Researcher: This site offers an exposed strand edge between loops and helices, so a binder must satisfy backbone hydrogen bonds while fitting both oily and charged side chains. The target is a cyclic-phosphate processing Receiver domain-containing protein from unclassified Deltaproteobacteria.

Target sequence: MLSQLDAMPGGCVFDDFNSQEEQPSILALEDEDYRIGVFEEMFAPHTVVATDFVPEFLKLAERGSWRLILMDHDLSTEADAITGVDASIYLADPEGAAFAASSHTPIVVHSLNLPAAGEMLKCLWTWEGPLIRVPFHRLPEYGSWLMSLIG

Starting nanobody, numbered sequentially: QVQLVESGGGLVQAGGSLRLACIASGRTSHILRTAWFRQAPGKEREFVAAIASVGGSTYYGESVKGRFTISRDNAKNTVYLQMNRLKPEDTAVYFCAATFLLDDVYDDEDQYKFWGQGTQVTVSS

Here is the predicted structure of the unmutated complex.
């Protein structure tokens, strides 16, 4: 998956002429295109990488260098779907690769499923960076501050 | 990752005033809320006041509202609790607490990850 960060489509990672190319700076666990669009607008010109698939999300978190992680809970209508709580459990594992790479990155839990958002926060107790619960509809109230946080 | 040190406690007569200070060190840039809790002998720990790093919103327990004021000096990484019109019922050990969590719930001690050692406040009648 993104274990190929050094091989973009076409294999042009690690350009030696300019070793500091802009990289995506915001990672989102999110399934709704409308919400992804809101994130892109709110945090422009930062690039948002979004996925609704928890294993892919975790692999992306292992890349590191994220400035902000945005997390929803409900990613599918399937009864057995892996959720934001599952992602939180794996992210928060202090022995895990995603934790090793990203544990200081600010996390926003924006789920409108309030009990589940609360459970995600409990799972993320070990997180070493800022942890913010703001339901999606209230995110605009925090936009300027979140932008200053991610620099 | 964060260390908190309280100061300013002591003995004061009813009606008097004290100012507590909580000095933070370590990874202070991640602190999103700082609070004071207190615990009287034989009682459960009680929320007193909190201040958010974002927007500077302040929150108070009902028993201290109007008498206590929480404030912050970012240059000194210090949060203050000004306690006026003190009553014998305010006698307690006062604890500073901090968290990297920003949430609508602000008065639940389980949300605070870092705690100071506490400072004694004794209000004599």
């Amino acid at each position: 998956m993104l274990s190929q960060l050094d091989a973009m489509p076409g294999g042009c990672v690690f350009d030696d002429f300019n070793s500091q190319e802009e990289q995506p700076s915001i990672l989102a666990l999110e399934d709704e295109d409308y919400r992804i669009g809101v994130f892109e607008e709110m945090f422009a010109p930062h690039t948002v990488v979004a996925t609704d698939f928890v294993p892919e999300f975790l692999k992306l978190a292992e890349r590191g260098s994220w400035r902000l992680i945005l997390m929803d809970h409900d990613l599918s209508t399937e009864a057995d779907a892996i959720t934001g709580v599952d992602a939180s459990i794996y992210l928060a594992d202090p022995e895990g690769a995603a934790f090793a790479a990203s544990s200081h990155t600010p996390i926003v839990v924006h789920s409108l499923n309030l009990p589940a958002a609360g459970e995600m926060l409990k799972c993320l107790w070990t997180w070493e960076g800022p942890l913010i619960r703001v339901p999606f509809h209230r995110l605009p109230e925090y936009g300027s501050w979140l932008m200053s946080l991610i620099g | 990752q964060v260390q908190l040190v309280e100061s300013g406690g002591g003995l004061v007569q009813a009606g008097g005033s004290l100012r507590l200070a909580c000095i933070a060190s370590g990874r202070t840039s991640h602190i999103l809320r700082t609070a004071w809790f207190r615990q009287a002998p034989g009682k459960e720990r009680e929320f007193v006041a909190a201040i958010a790093s974002v927007g500077g919103s302040t929150y108070y327990g009902e028993s201290v509202k109007g008498r206590f004021t929480i404030s912050r000096d970012n240059a000194k990484n210090t949060v203050y609790l000004q306690m006026n019109r003190l009553k014998p019922e305010d006698t307690a050990v006062y604890f500073c607490a901090a968290t990297f969590l920003l949430d609508d719930v602000y008065d639940d001690e389980d949300q605070y990850k870092f705690w100071g050692q506490g400072t004694q406040v004794t209000v004599s009648s």

How do they meet?

Modeller: All structures and outcomes here are model predictions, so experiments might show something different. In the binder's CDR3 loop, Phe100 and Leu102 pair their backbones with the target strand at Leu131 and Arg133. Binder Asp103 and Asp104 form salt bridges with target Arg133 and Arg138. CDR1 lies against target His104 and Pro130, and CDR2 reaches target Trp145. Each candidate carries substitutions in the template, meaning the best binder so far.

Researcher: Compare the template with a candidate carrying tyrosine in place of Leu32 and glutamate in place of Leu102. Which binds more tightly?

Modeller: The template, by a large predicted margin. Both leucines rest against target Ile132 and Trp145, whereas the candidate cannot be placed reliably. Extra bulk and a charge plausibly suit this oily patch poorly.

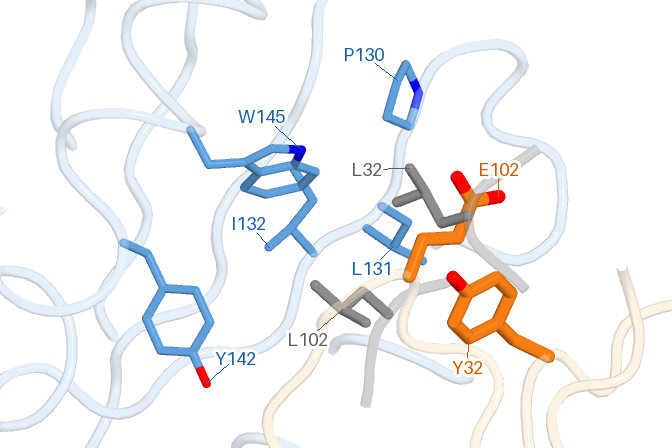
Tyrosine in place of Leu32 and glutamate in place of Leu102 near target Ile132 and Trp145, with old side chains gray, new ones orange and target residues blue. The close-ups each come from a single predicted structure, whose polar contacts are dashed; only those that persist from model to model count as bonds in the text.

Researcher: Do glutamine in place of His30, phenylalanine in place of Leu101, alanine in place of Leu102 and tryptophan in place of Tyr112 make the binder less effective?

Modeller: Yes, far less in the prediction, with no dependable binding geometry. The original residues touch target His104, Leu131, Ile132 and, faintly, Trp125, respectively. No single substitution can be blamed.

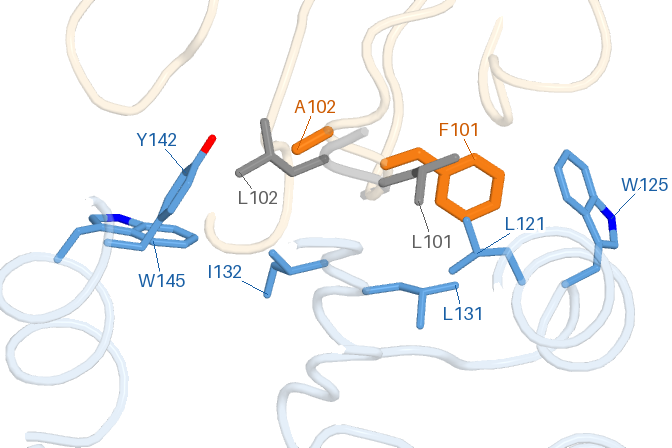
Phenylalanine in place of Leu101 and alanine in place of Leu102, overlaid on the template's pose near target Leu131 and Trp145.

Researcher: Suppose the binder has phenylalanine in place of His30 and proline in place of Val54. What happens?

Modeller: Predicted binding improves, and both enter the template. Phe30 gives up histidine's hydrogen bond to the target's Glu128 backbone but lies against that residue, while still covering target His104, Gly129 and Pro130. Pro54 touches target Trp145, as valine does. A broader ring or a stiffer CDR2 could be responsible.

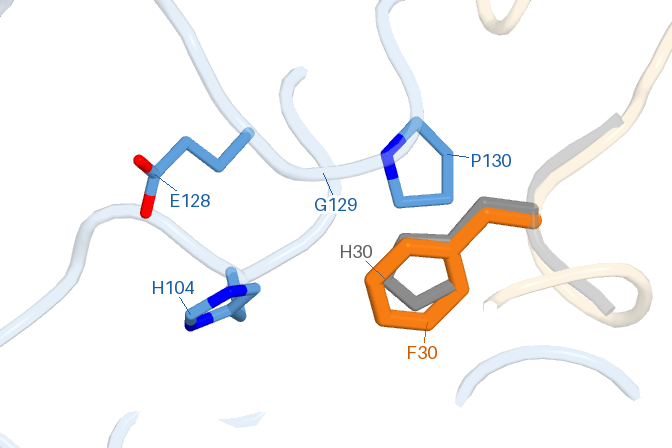
Phenylalanine in place of His30 beside target His104, Glu128, Gly129 and Pro130.

Researcher: Does alanine in place of Leu102, alone, make the binder stick better?

Modeller: No, computed binding is far worse. The backbone hydrogen bonds survive, but contact with target Ile132 and Trp145 disappears. Strand pairing apparently needs the support of a side chain long enough to cover that hydrophobic surface.

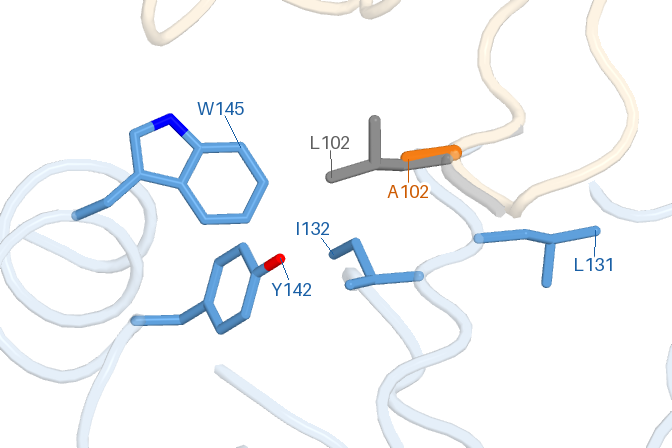
Alanine in place of Leu102 near target Ile132 and Trp145.

Researcher: Are arginine in place of Asp103 and lysine in place of Asp110 tolerated without loss of affinity?

Modeller: No, predicted affinity falls. Arg103 touches target Leu121 and Arg133 but cannot keep aspartate's salt bridge to the latter. Position 110 only grazes target Trp125 either way. Repulsion between the arginines may contribute.

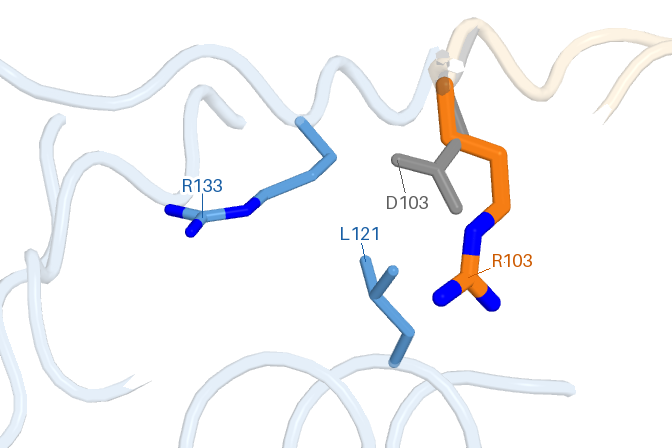
Arginine in place of Asp103 beside target Leu121 and Arg133.

Researcher: Is stronger binding predicted with proline in place of Leu32, valine in place of Pro54, isoleucine in place of Leu101 and threonine in place of Lys113?

Modeller: No, it appears far weaker, and the binder sits differently. Pro32 loses target Pro130 and Ile132, position 54 moves from target Trp145 to Glu141 and Tyr142, and Ile101 exchanges target Leu131 for Arg133. Thr113 lacks lysine's hydrogen bonds to the target backbone at Trp125 and Trp127. Any of these could matter.

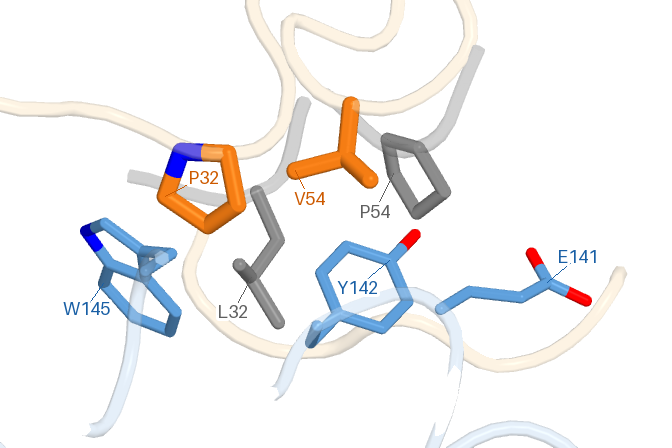
Proline in place of Leu32 and valine in place of Pro54 near target Glu141, Tyr142 and Trp145, with the template overlaid on the new pose.

Researcher: Which binds more tightly, the template or a candidate with valine in place of Leu32 and methionine in place of Gln111?

Modeller: The template is predicted to. Val32 keeps target Trp145 but loses Pro130 and Ile132, suggesting it is too short to span them. Met111 also loses a faint contact with target Trp125, so the cause is not isolated.

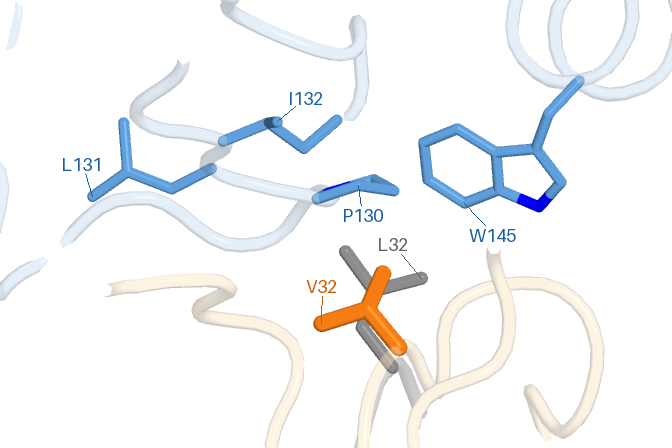
Valine in place of Leu32 near target Pro130, Ile132 and Trp145.

Researcher: Does aspartate in place of Gly56 render the binder less effective?

Modeller: No, it is modelled as more effective and joins the template. Neither residue holds a lasting contact with the target. Elsewhere, binder Ser53 gains contact with target Trp145, and binder Asp103 loses its salt bridge. Replacing a flexible glycine may settle CDR2, but the contacts give no direct explanation.

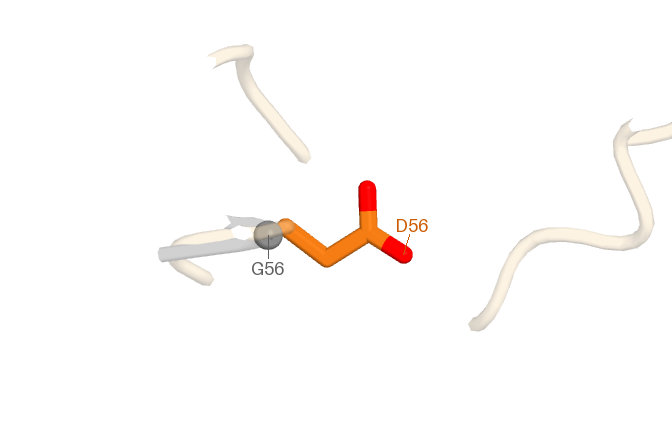
Aspartate in place of Gly56, with no target residue close enough to draw.

Researcher: What happens with serine in place of Ala52, threonine in place of Ser57, threonine in place of Asp103 and asparagine in place of Gln111?

Modeller: Binding is expected to improve, and all four carry forward. Positions 52 and 57 remain without stable target contacts, Thr103 leans on target Arg133 as aspartate does, and Asn111 no longer brushes target Trp125. These contacts do not explain the gain.

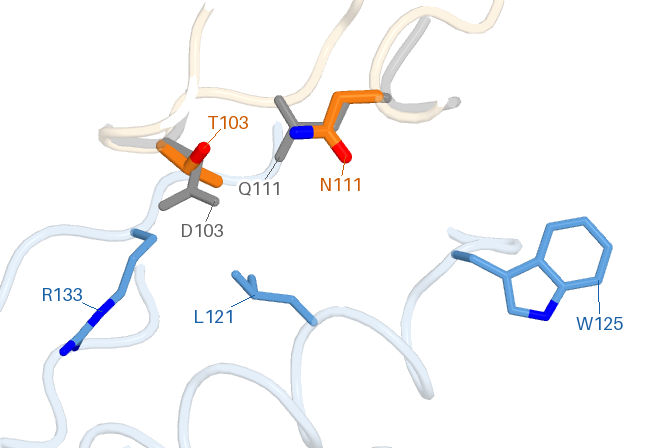
Threonine in place of Asp103 and asparagine in place of Gln111, with target Leu121, Trp125 and Arg133.

Researcher: Do leucine in place of Arg27 and isoleucine in place of Phe100 make it stick better?

Modeller: No, predicted binding is much worse. Leu27 keeps little of arginine's contact with target His104. Ile100 retains the backbone bond to target Leu131 and contacts with Glu128 and Gly129, while binder Asp104 regains its salt bridge to target Arg138. Poorer coverage of His104 or the missing aromatic ring may be the cost.

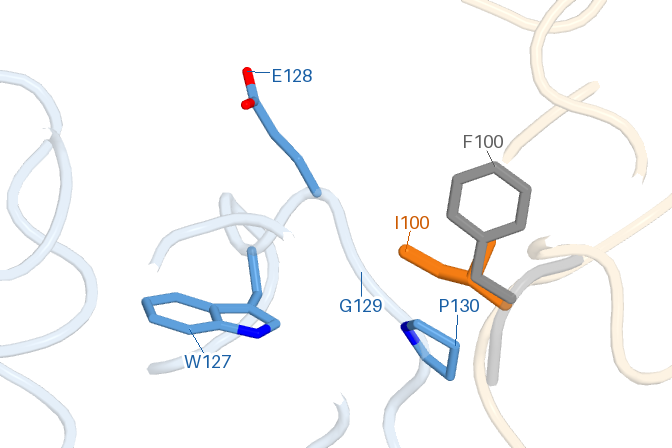
Isoleucine in place of Phe100 near target Trp127, Glu128 and Gly129.

Researcher: Does affinity survive histidine in place of Phe30 and valine in place of Leu102?

Modeller: No, computed affinity drops sharply. His30 trades packing against target Glu128 for its earlier hydrogen bond. Val102 keeps the strand pairing but, like alanine, misses target Ile132 and Trp145. Both may contribute, and the returning salt bridge from binder Asp104 does not compensate.

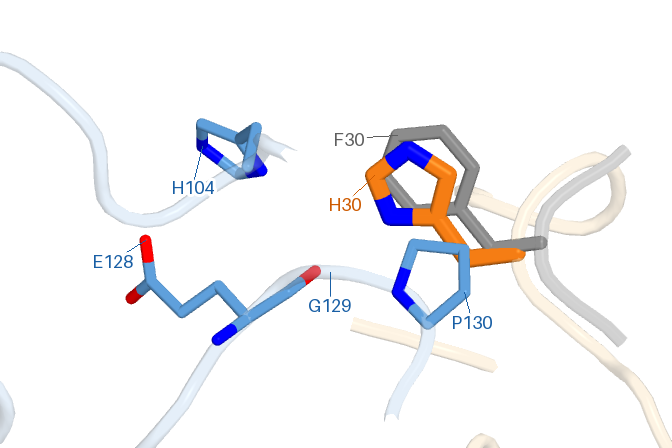
Histidine in place of Phe30 beside target His104, Glu128 and Pro130.

Researcher: Is a candidate with methionine in place of Leu101 and phenylalanine in place of Lys113 predicted to bind more strongly?

Modeller: No, far more weakly, and its placement is uncertain. In the template, Leu101 touches target Leu131 and Lys113 bonds to the target backbone at Trp125 and Trp127. A phenylalanine side chain cannot donate those hydrogen bonds, which may account for part of the loss.

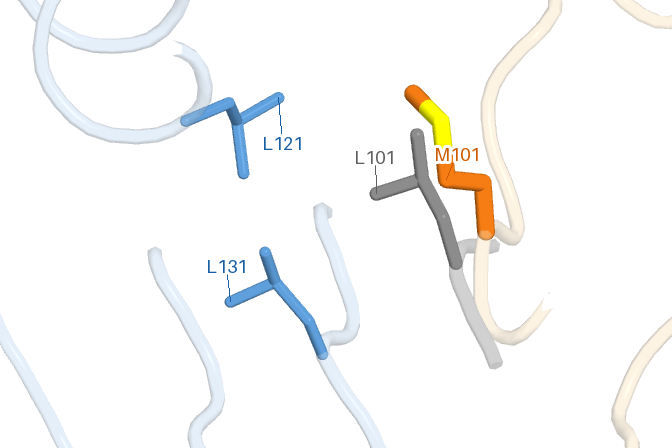
Methionine in place of Leu101, overlaid on the template's pose near target Leu121 and Leu131.

Researcher: Compare glutamine in place of Thr103 with the template. Which binds more tightly?

Modeller: Neither; the predictions look about equal, so threonine stays. Glutamine keeps contact with target Arg133 and adds Leu121, suggesting that extra reach here brings little.

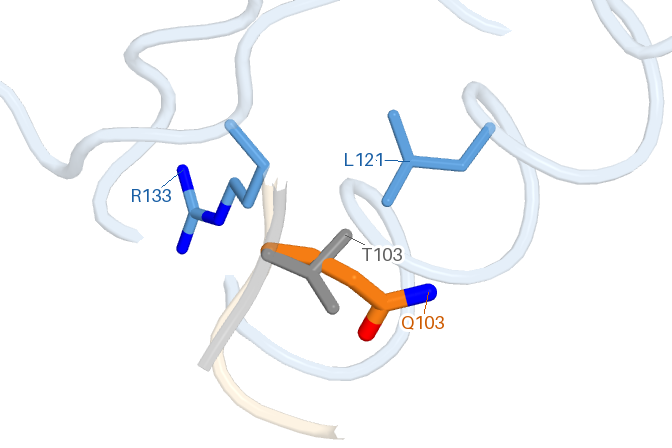
Glutamine in place of Thr103 beside target Leu121 and Arg133.

Researcher: Do proline in place of Ser53 and lysine in place of Pro54 make the binder less effective?

Modeller: Yes, modelled binding weakens. In the template, Ser53 meets target Trp145, and Pro54 meets target Tyr142 and Trp145. Neither replacement maintains a contact, so CDR2 seems to lose its fit against these rings.

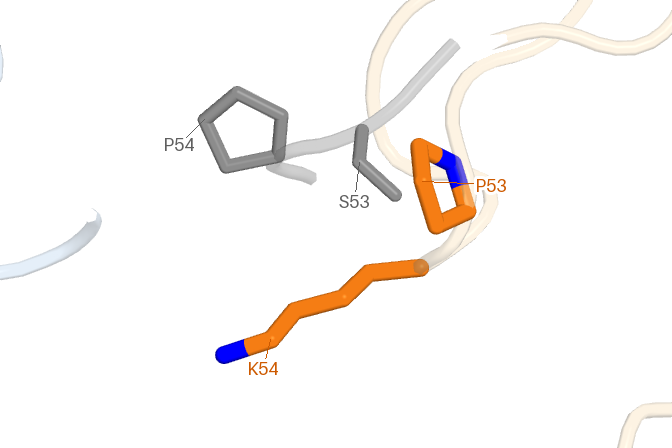
Proline in place of Ser53 and lysine in place of Pro54, with the template overlaid on the new pose and no target residue close enough to draw.

Researcher: Suppose it has proline in place of Arg27, aspartate in place of Phe30, phenylalanine in place of Leu32 and asparagine in place of Leu101. What follows?

Modeller: Predicted binding weakens greatly, and no trustworthy arrangement emerges. The template's residues cover target His104, Glu128 through Ile132, and Trp145. Making two hydrophobic contacts polar while reshaping CDR1 plausibly spoils that fit.

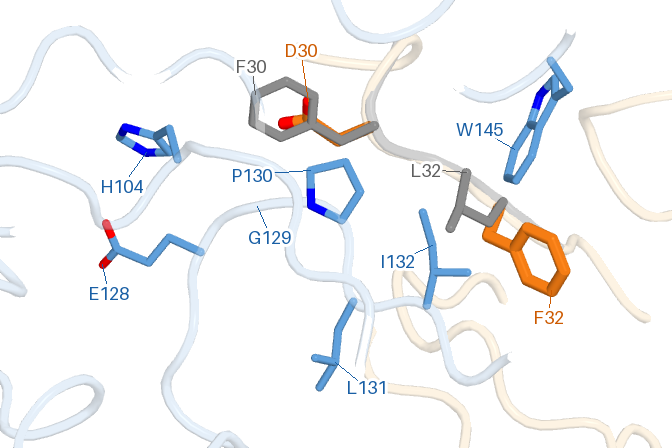
Aspartate in place of Phe30 and phenylalanine in place of Leu32, overlaid on the template's pose near target His104, Pro130 and Trp145.

Researcher: Does isoleucine in place of Phe30 improve binding?

Modeller: No, it is predicted to be far worse. Ile30 keeps only target Pro130, losing His104, Glu128 and Gly129. Binder Arg27 gains a hydrogen bond to the target's Glu128 backbone and binder Asp104 regains its salt bridge, without rescuing it. The position seems to need a broad, flat ring more than oiliness alone.

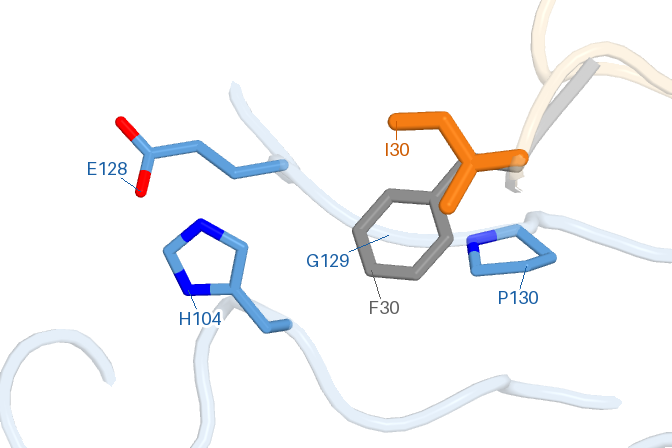
Isoleucine in place of Phe30 near target His104, Glu128, Gly129 and Pro130.

Researcher: Which design is best overall?

Modeller: The template carrying Phe30, Ser52, Pro54, Asp56, Thr57, Thr103 and Asn111. It is predicted to bind far better than the start, with a confidently modelled interface.

Final sequence: QVQLVESGGGLVQAGGSLRLACIASGRTSFILRTAWFRQAPGKEREFVAAISSPGDTTYYGESVKGRFTISRDNAKNTVYLQMNRLKPEDTAVYFCAATFLLTDVYDDEDNYKFWGQGTQVTVSS

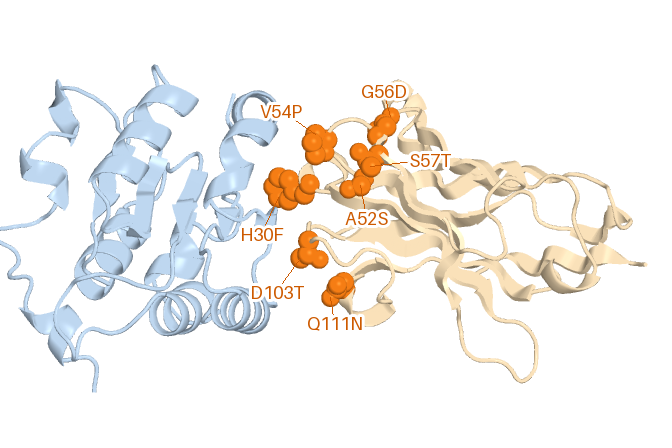
The final complex, with the target pale blue, the binder pale orange and side chains that differ from the start as orange spheres.

Researcher: What does this target want from a binder?

Modeller: The predictions favor backbone pairing from binder positions 100 and 102 to the target strand, surrounded by closely fitting hydrophobic side chains. The clearest preferences are leucine at 102, reaching target Ile132 and Trp145, and phenylalanine at 30, covering target His104 and the Glu128 loop. Aspartate at binder position 56 helps, apparently indirectly.

They also favor keeping binder Arg27, Leu32, Ser53, Pro54, Phe100, Leu101 and the hydrogen-bonding Lys113, although that evidence comes from combined substitutions. Binder position 103 accepts neutral polar side chains and needs no salt bridge. The predictions argue against shortening Leu102 or removing the ring at 30 and, less certainly, against resizing Leu32, putting charge on the oily patch or setting a positive residue beside target Arg133.